# Nanobody design against a PadR-family regulator

This site asks a binder to satisfy two kinds of chemistry at once. Acidic and basic side chains line its strands and loops, beside nonpolar residues on its helices. Covering the nonpolar patches is generally favorable, but stripping water from a charge is costly unless a polar partner takes its place.

The target is a PadR N-terminal domain-containing transcription regulator from Steroidobacteraceae, and the binder is a nanobody. All structures and effects on binding described here come from computation, not experiment.

Target sequence: MKRQHLSQTELMVMLAILRLGREAYGVPIADEIDKRTGRELAIGVVYSTLGRLEEDALVRSETGEATAARGGRAKTYFELTAKGLKQVRETQRSLQSLWNGIPQLRSDSA

Starting nanobody: QVQLVESGGGPVEAGGSLRLSCAASGRNADQYNLAWFRQAPGKEREFLSVLWRRSGSTSIADSVKGRFTMSRDPAKITVYLQMNGLKPEDTAVYYCAALPIGIYDDDGDPSLYPDWGQGTQVTVSS

The predicted pose of the binder on its target:
């Protein structure tokens, strides 16, 4: 099946990576999504989503240097590829086109 | 946004060496990977190298591998491009560019880089 657009969970994970920058690994990714949207994703869902994204070359993983502050263990960080960033932009553009002009979704109190 | 200032360009004889530097400044300048590009007259900007800030590793374009080496000053947000064995075809304006951490550039795509220096001219005489 040919991929056209990101799923909601994929989009949220990728946006969290971009927001976090240097701290983009599993637990902070889940926390950022919860903080921003109220949606609590299990850590296993975040990692399975990252795995699918990496398989599709939309993200890549990078092992950081071990530090004494982390008990000597390196963390695995995630970044968007150029392909991933393009897919985020295309998904955003498509959703904005569908969102525009819907009276039921206006923020006016009525 | 990050401000980038290149230096170290100039004329050099074929076979010679130059060391370019790029100093990054501004709020959150440490949140960027720094890269080198060049642009010869009438050509598109060509990726040369990027230093991945989180890991400290570098990616180097095949066209200059073995001749160009990228490094950083660990005490500063400054990167260097050591260019050895220079050829007349290396004549170009050399640019420093900044890529936010969280985006990986595997193709050397200039459109991924929001911030650029003014460039420094390198001219290699034959």
């Amino acid at each position: 099946m040919k991929r056209q657009h990101l799923s909601q969970t994929e989009l949220m994970v990728m946006l969290a990576i971009l927001r976090l920058g240097r701290e983009a690994y599993g637990v902070p990714i889940a926390d950022e999504i919860d903080k921003r949207t109220g949606r609590e994703l299990a850590i296993g869902v975040v990692y399975s989503t990252l795995g699918r994204l990496e398989e599709d070359a939309l993200v890549r993983s990078e092992t950081g240097e071990a530090t004494a502050a982390r008990g000597g263990r390196a963390k695995t960080y995630f970044e968007l590829t150029a392909k991933g960033l393009k897919q985020v932009r295309e998904t955003q553009r498509s959703l904005q086109s569908l969102w525009n002009g819907i009276p039921q979704l206006r923020s006016d109190s009525a | 946004q990050v401000q980038l200032v290149e230096s170290g360009g100039g004329p050099v004889e074929a076979g010679g060496s130059l060391r370019l530097s790029c100093a990054a400044s501004g709020r959150n300048a440490d949140q960027y990977n720094l890269a080198w590009f060049r642009q010869a007259p009438g050509k598109e900007r060509e990726f040369l190298s990027v230093l991945w800030r989180r890991s400290g590793s570098t990616s180097i374009a095949d066209s200059v591998k073995g001749r160009f080496t990228m490094s950083r000053d660990p005490a500063k947000i400054t990167v260097y491009l050591q260019m050895n064995g220079l050829k007349p075809e290396d004549t170009a304006v050399y640019y420093c560019a900044a890529l936010p951490i969280g985006i990986y550039d595997d193709d050397g795509d200039p459109s991924l880089y929001p911030d650029w220096g003014q460039g420094t001219q390198v001219t290699v005489s034959s």

Numbering is sequential along each chain, not by an antibody scheme. Changes are always in the binder, and each mutant is compared with the parent, the best design so far.

## CDR3 and the target's helices

With S57R/G102Q/I103L, the modelled interface improves. The starting design has no reliable placement on the target, whereas this mutant does. In CDR3, Q102 lies against target L18 and G21, hydrogen bonds to the L18 backbone and makes a backbone-to-backbone bond with target L80. Its neighbor L103 rests on target L85, while R57 in CDR2 only grazes target E62. Glutamine plausibly suits a spot offering both nonpolar surface and exposed backbone, though no change is isolated. This mutant becomes the parent.

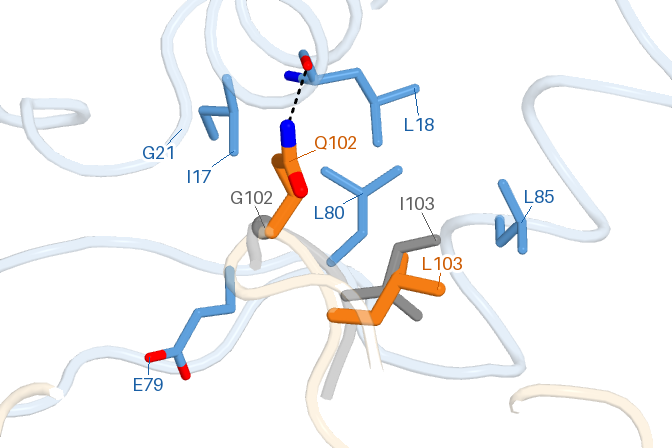
G102Q and I103L near target L18, G21, L80 and L85, with old side chains gray, new ones orange and target residues blue. The close-ups each come from a single predicted structure, whose polar contacts are dashed; the text goes by what most predictions agree on, which may be fewer bonds.

Q31D/Q102G/L103I makes the modelled interface deteriorate. In CDR1, D31 turns a packing contact with target R22 into a salt bridge. I103 reaches target L18 as well as L85, and binder Y104 picks up target E79. G102, however, keeps only the backbone bond to L80. Losing the glutamine's grip on L18 and G21 may outweigh those gains, and the parent stays.

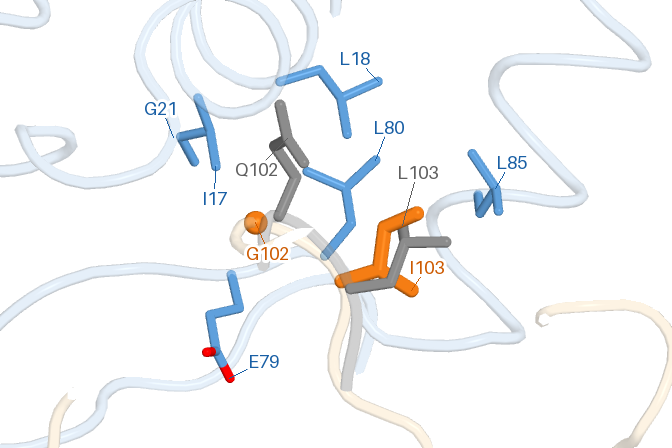
Q102G and L103I beside target L18, G21, L80 and L85.

G56Q/L112K causes a sharp deterioration of the modelled interface, and no dependable pose remains. In the parent, CDR2's G56 skims target E65 and CDR3's L112 sits on target A82. Lysine brings a charge to a nonpolar contact, while glutamine may strain a loop that needs glycine's flexibility. Neither is kept.

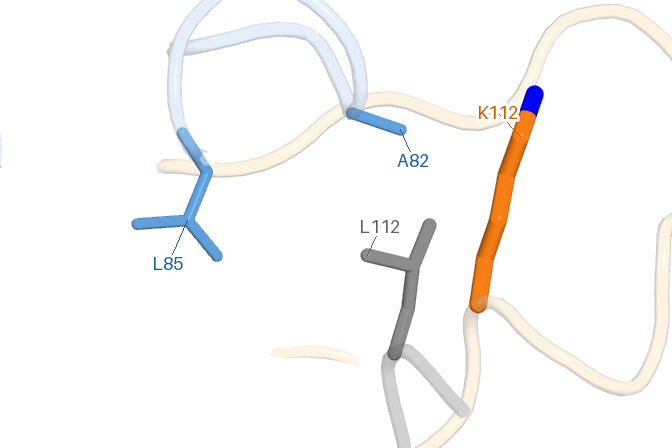
L112K with target A82 and L85.

## CDR2, CDR3 and the charged strands

For R54Y/S55Y/L103Y, the modelled interface deteriorates greatly, leaving the complex unresolved. The parent's R54, in CDR2, forms a salt bridge with target E79, lies against R22 and Y77, and bonds to the backbones of G21 and E65. Binder S55 hydrogen bonds to target E62. Tyrosine cannot supply arginine's charge, and three new rings may crowd the site. The parent is retained.

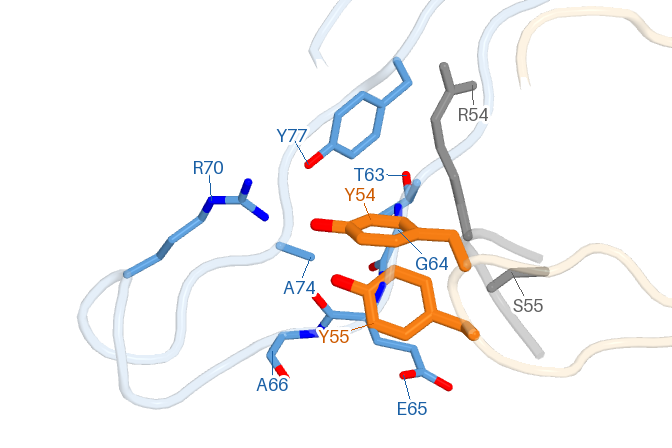
R54Y and S55Y laid onto the parent's pose, near target T63, G64, E65 and Y77.

The modelled interface also deteriorates severely with R54T/L103D/Y104E, which yields no trustworthy pose and is dropped. Threonine is neutral and probably too short to replace R54, and aspartate puts a charge where leucine meets target L85. The parent's Y104 packs against and hydrogen bonds to target R60, with its backbone bonded to L80. Glutamate could in principle pair with R60, but it would also lie near the acidic E79.

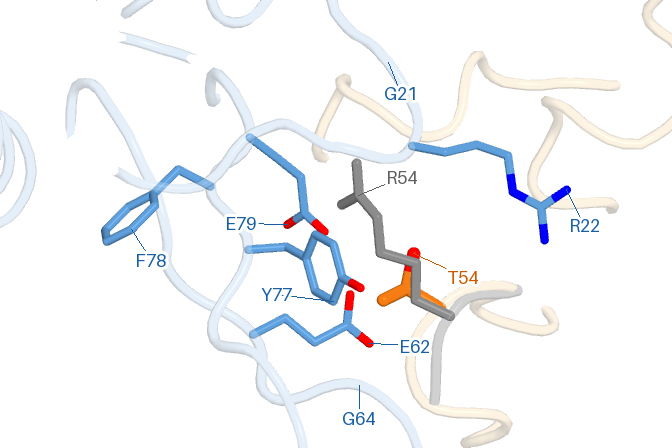
R54T laid onto the parent's pose, among target G21, R22, Y77 and E79.

R54H/L103N/Y104W brings another steep deterioration of the modelled interface, again without a settled pose. Histidine is shorter than arginine and mostly neutral, asparagine is a polar partner for target L85, and tryptophan adds bulk by target R60. The parent stays. All three R54 replacements also alter L103, so the importance of either residue is an inference.

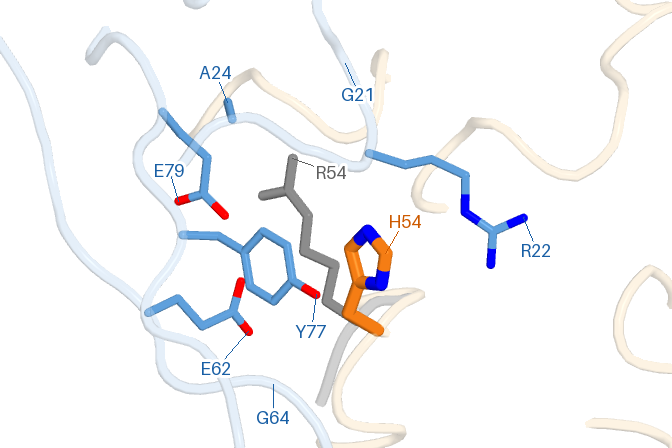
R54H laid onto the parent's pose, near target G21, E62, Y77 and E79.

Under S55D/Q102L/L112I, the modelled interface deteriorates heavily and the placement becomes uncertain. Aspartate would face the like charge of target E62, where serine makes a hydrogen bond. Leucine cannot repeat Q102's side-chain bond to the target L18 backbone, and isoleucine reshapes the contact with target A82. None carries forward.

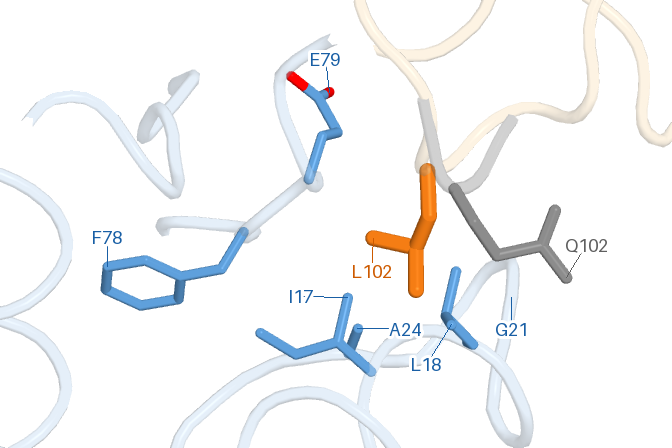
Q102L laid onto the parent's pose, beside target I17, L18 and G21.

R57Y/Q102F is likewise set aside, as the modelled interface deteriorates sharply and no clear pose emerges. R57 has only a marginal contact with target E62 to lose. The likelier cause is phenylalanine, which is bulkier than Q102 and offers no side-chain donor to the target L18 backbone.

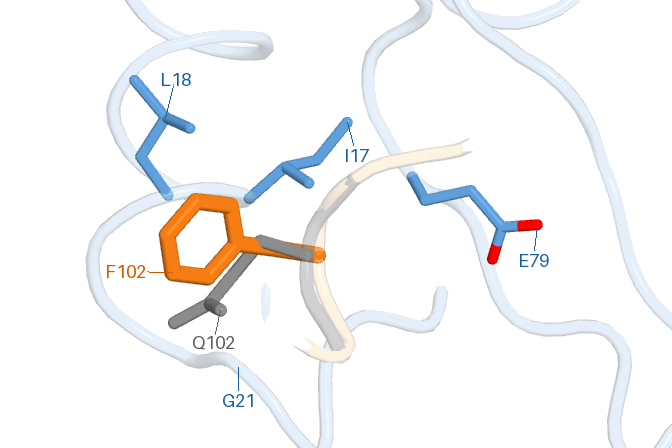
Q102F near target I17, L18, G21 and E79.

S55P/Y104F/L112V produces a large deterioration in the modelled interface, with no reliable pose. It removes the hydroxyls that bond to target E62 and R60 and shortens the side chain on target A82. Proline may also distort CDR2. The parent stands.

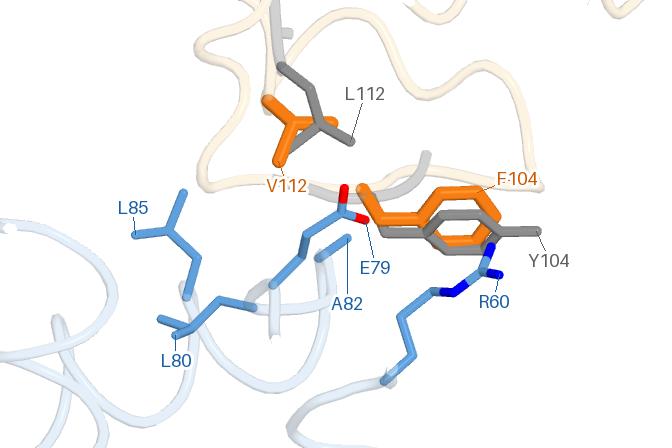
Y104F and L112V with target R60, E79, A82 and L85.

With R57E/L112V, the modelled interface deteriorates badly and the binder cannot be placed with confidence. Glutamate may be repelled by target E62, and valine may fall short of target A82. Both are discarded, and their effects cannot be separated.

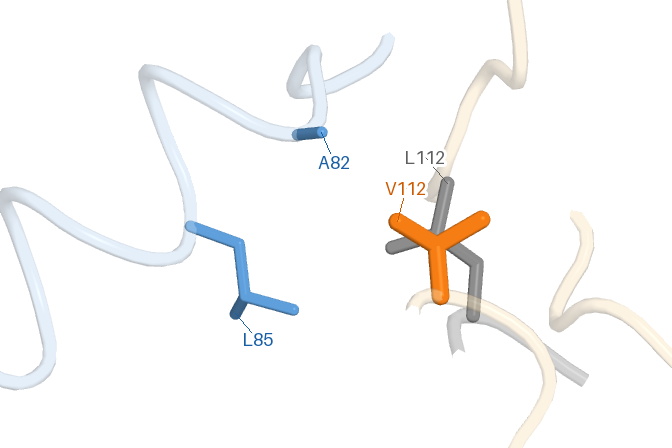
L112V next to target A82 and L85.

With W52S/Y104H, the modelled interface improves greatly. In CDR2, W52 hardly meets target E62, whereas the small S52 hydrogen bonds to it. H104 gives up tyrosine's hydrogen bond to target R60 but still lies against it, keeps the L80 backbone bond, and now packs against and hydrogen bonds to E79. Binder D106 gains a salt bridge with R60, and binder R54 settles against E62. Smaller polar side chains appear to let the charged groups pair more fully. This is the new parent.

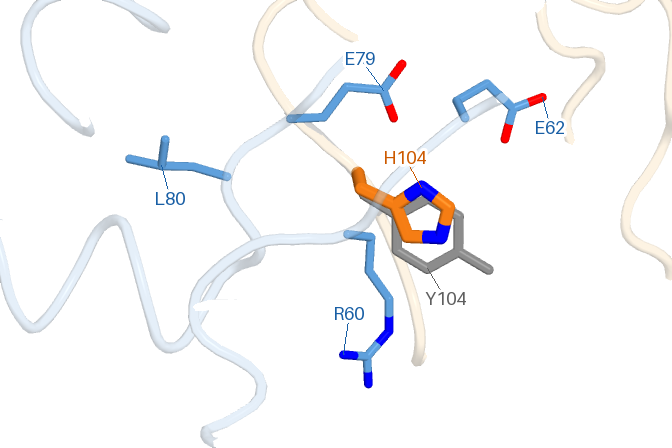
Y104H among target R60, E62, E79 and L80.

Q31D/Q102Y/H104Q makes the modelled interface deteriorate steeply, to the point that no pose is credible. D31 has already paired with target R22 in another mutant, so suspicion falls on CDR3. Tyrosine may be too large beside target L18 and G21, and glutamine lacks the ring that H104 lays on target R60 and E79. The parent is unchanged.

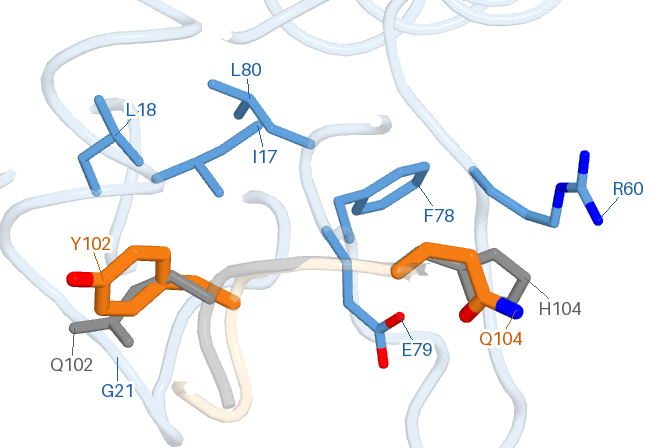
H104Q and Q102Y near target L18, G21, R60 and E79.

The modelled interface deteriorates greatly with Q102E/L103I/H104Y, although a pose survives. E102 packs as glutamine does but loses the bond to the target L18 backbone, consistent with a carboxylate having no hydrogen to donate. I103 still meets target L85. Y104 adds contact with target T81 but loses the E79 hydrogen bond. Binder D106 loses its bridge to R60, and binder R54 lets go of E62 and the R22 backbone. The mutant is not kept.

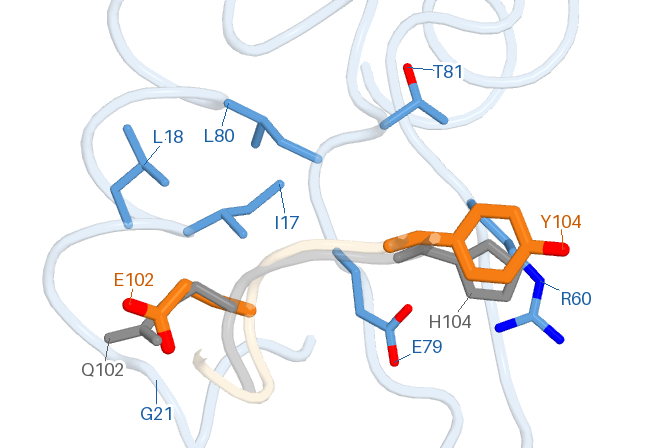
H104Y and Q102E with target L18, G21, R60, E79 and T81.

Q31R/H104Y also gives a major deterioration of the modelled interface. R31 lies on target R22 as glutamine does, though now with a like charge. Y104 hydrogen bonds to target R60 instead of E79, and both the D106 salt bridge and R54's packing on target E62 disappear. Since S52 is still present, histidine seems to matter in its own right, but R31 may share the blame. The parent remains.

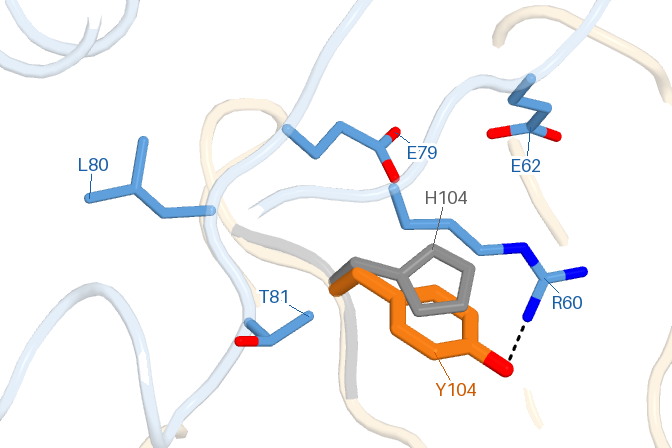
H104Y beside target R60, E62 and E79.

For S55G/I101T, the modelled interface deteriorates drastically and the pose is no longer dependable. Glycine removes a hydrogen bond to target E62. In CDR3, threonine offers less nonpolar surface than I101, which covers target G21 and R22. Either loss could be responsible, and neither change is adopted.

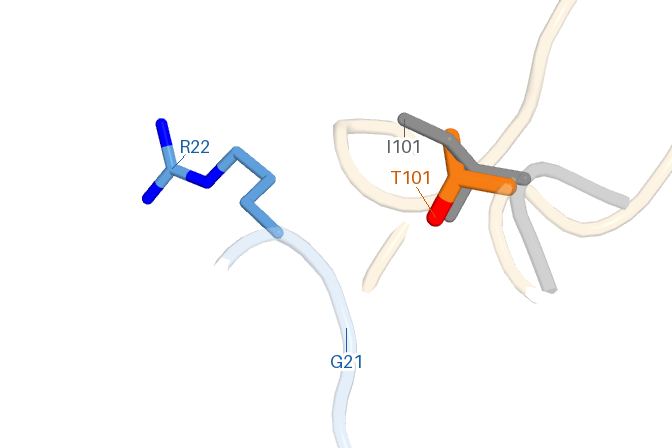
I101T next to target G21 and R22.

S52F/L103I/H104F leads to a large deterioration in the modelled interface. I103 keeps the contact with target L85, but the phenylalanines cannot make the side-chain hydrogen bonds to target E62 and E79. Binder D106 again loses target R60, R54 loses its packing on E62, and binder R57 comes close to the like-charged R60. Ring packing alone seems insufficient here, and the parent holds.

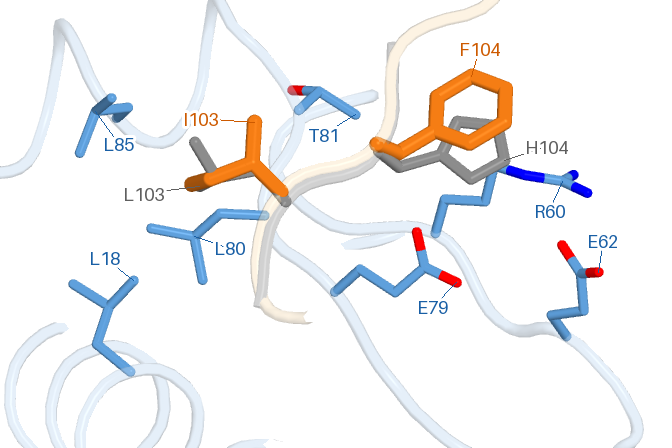
H104F and L103I with target R60, E79, L80 and L85.

## Loop positions outside the main contacts

With N33S/D107T/D109E, the modelled interface improves. Position 33 in CDR1 and position 107 in CDR3 have no lasting target contact before or after, and E109 loses aspartate's glancing touch on target A82. Binder R54 gains packing against target E79. An indirect effect on loop shape or charge is possible, but the contacts do not explain the gain. This mutant becomes the parent.

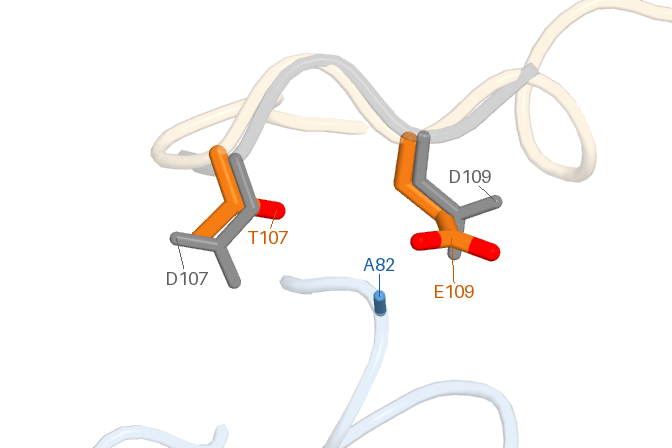
D109E and D107T with target A82.

N28T/T58A leaves the modelled interface essentially unchanged. These CDR1 and CDR2 positions make no persistent contact with the target in either form, so the parent is kept.

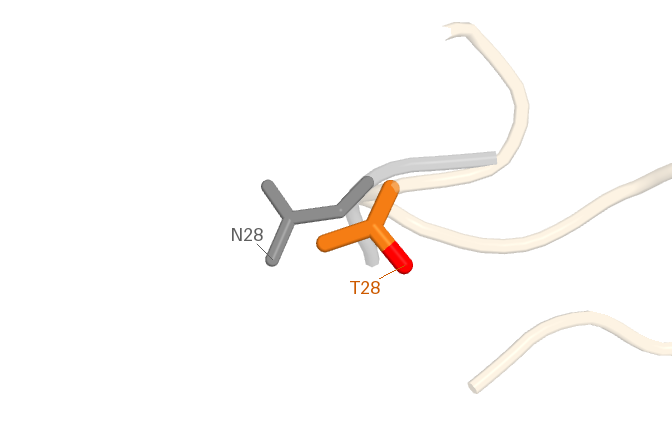
N28T, with no target residue close enough to be drawn.

## The complex and what the target wants

The best design overall carries N33S/W52S/S57R/G102Q/I103L/Y104H/D107T/D109E. Its modelled interface is greatly improved over the start and is predicted with confidence.

Final nanobody: QVQLVESGGGPVEAGGSLRLSCAASGRNADQYSLAWFRQAPGKEREFLSVLSRRSGRTSIADSVKGRFTMSRDPAKITVYLQMNGLKPEDTAVYYCAALPIQLHDDTGEPSLYPDWGQGTQVTVSS

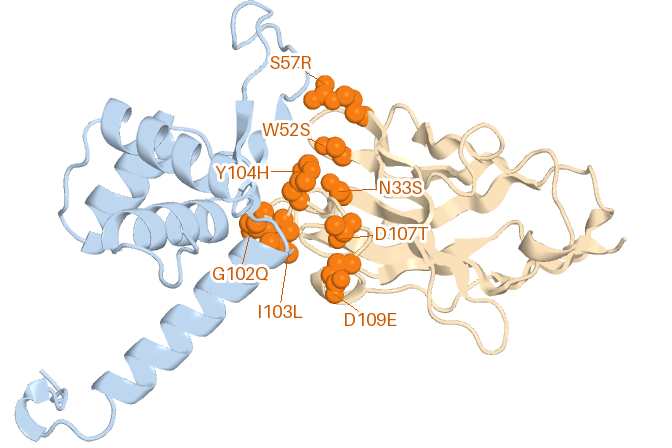
The final complex, with the target pale blue, the binder pale orange and side chains that differ from the start as orange spheres.

Every mutant combines changes, so preferences at single positions are inferred. In CDR3, the predictions favor nonpolar I101 on target G21 and R22, L103 on target L80 and L85, and L112 on target A82. Position 102 appears to need glutamine's combination of packing and hydrogen donation to the target L18 backbone. At 104, histidine bonds to target E79 and is accompanied by a salt bridge from binder D106 to target R60.

In CDR2, the predictions favor small hydroxyl side chains at 52 and 55 for target E62. Arginine at 54 reaches target E79 and the G21 and R22 backbone, and arginine at 57 pairs with target E62 in the final model. Around the edge, binder D30 and Q31 engage target R22, and framework R72 and K76 form salt bridges with target E65.

The predictions argue against acids facing target E62, bulky aromatics at 52, 55 or 102, and polar or charged residues on the nonpolar contacts. They also disfavor replacing R54, or exchanging H104 for a ring that packs without hydrogen bonding to target E79.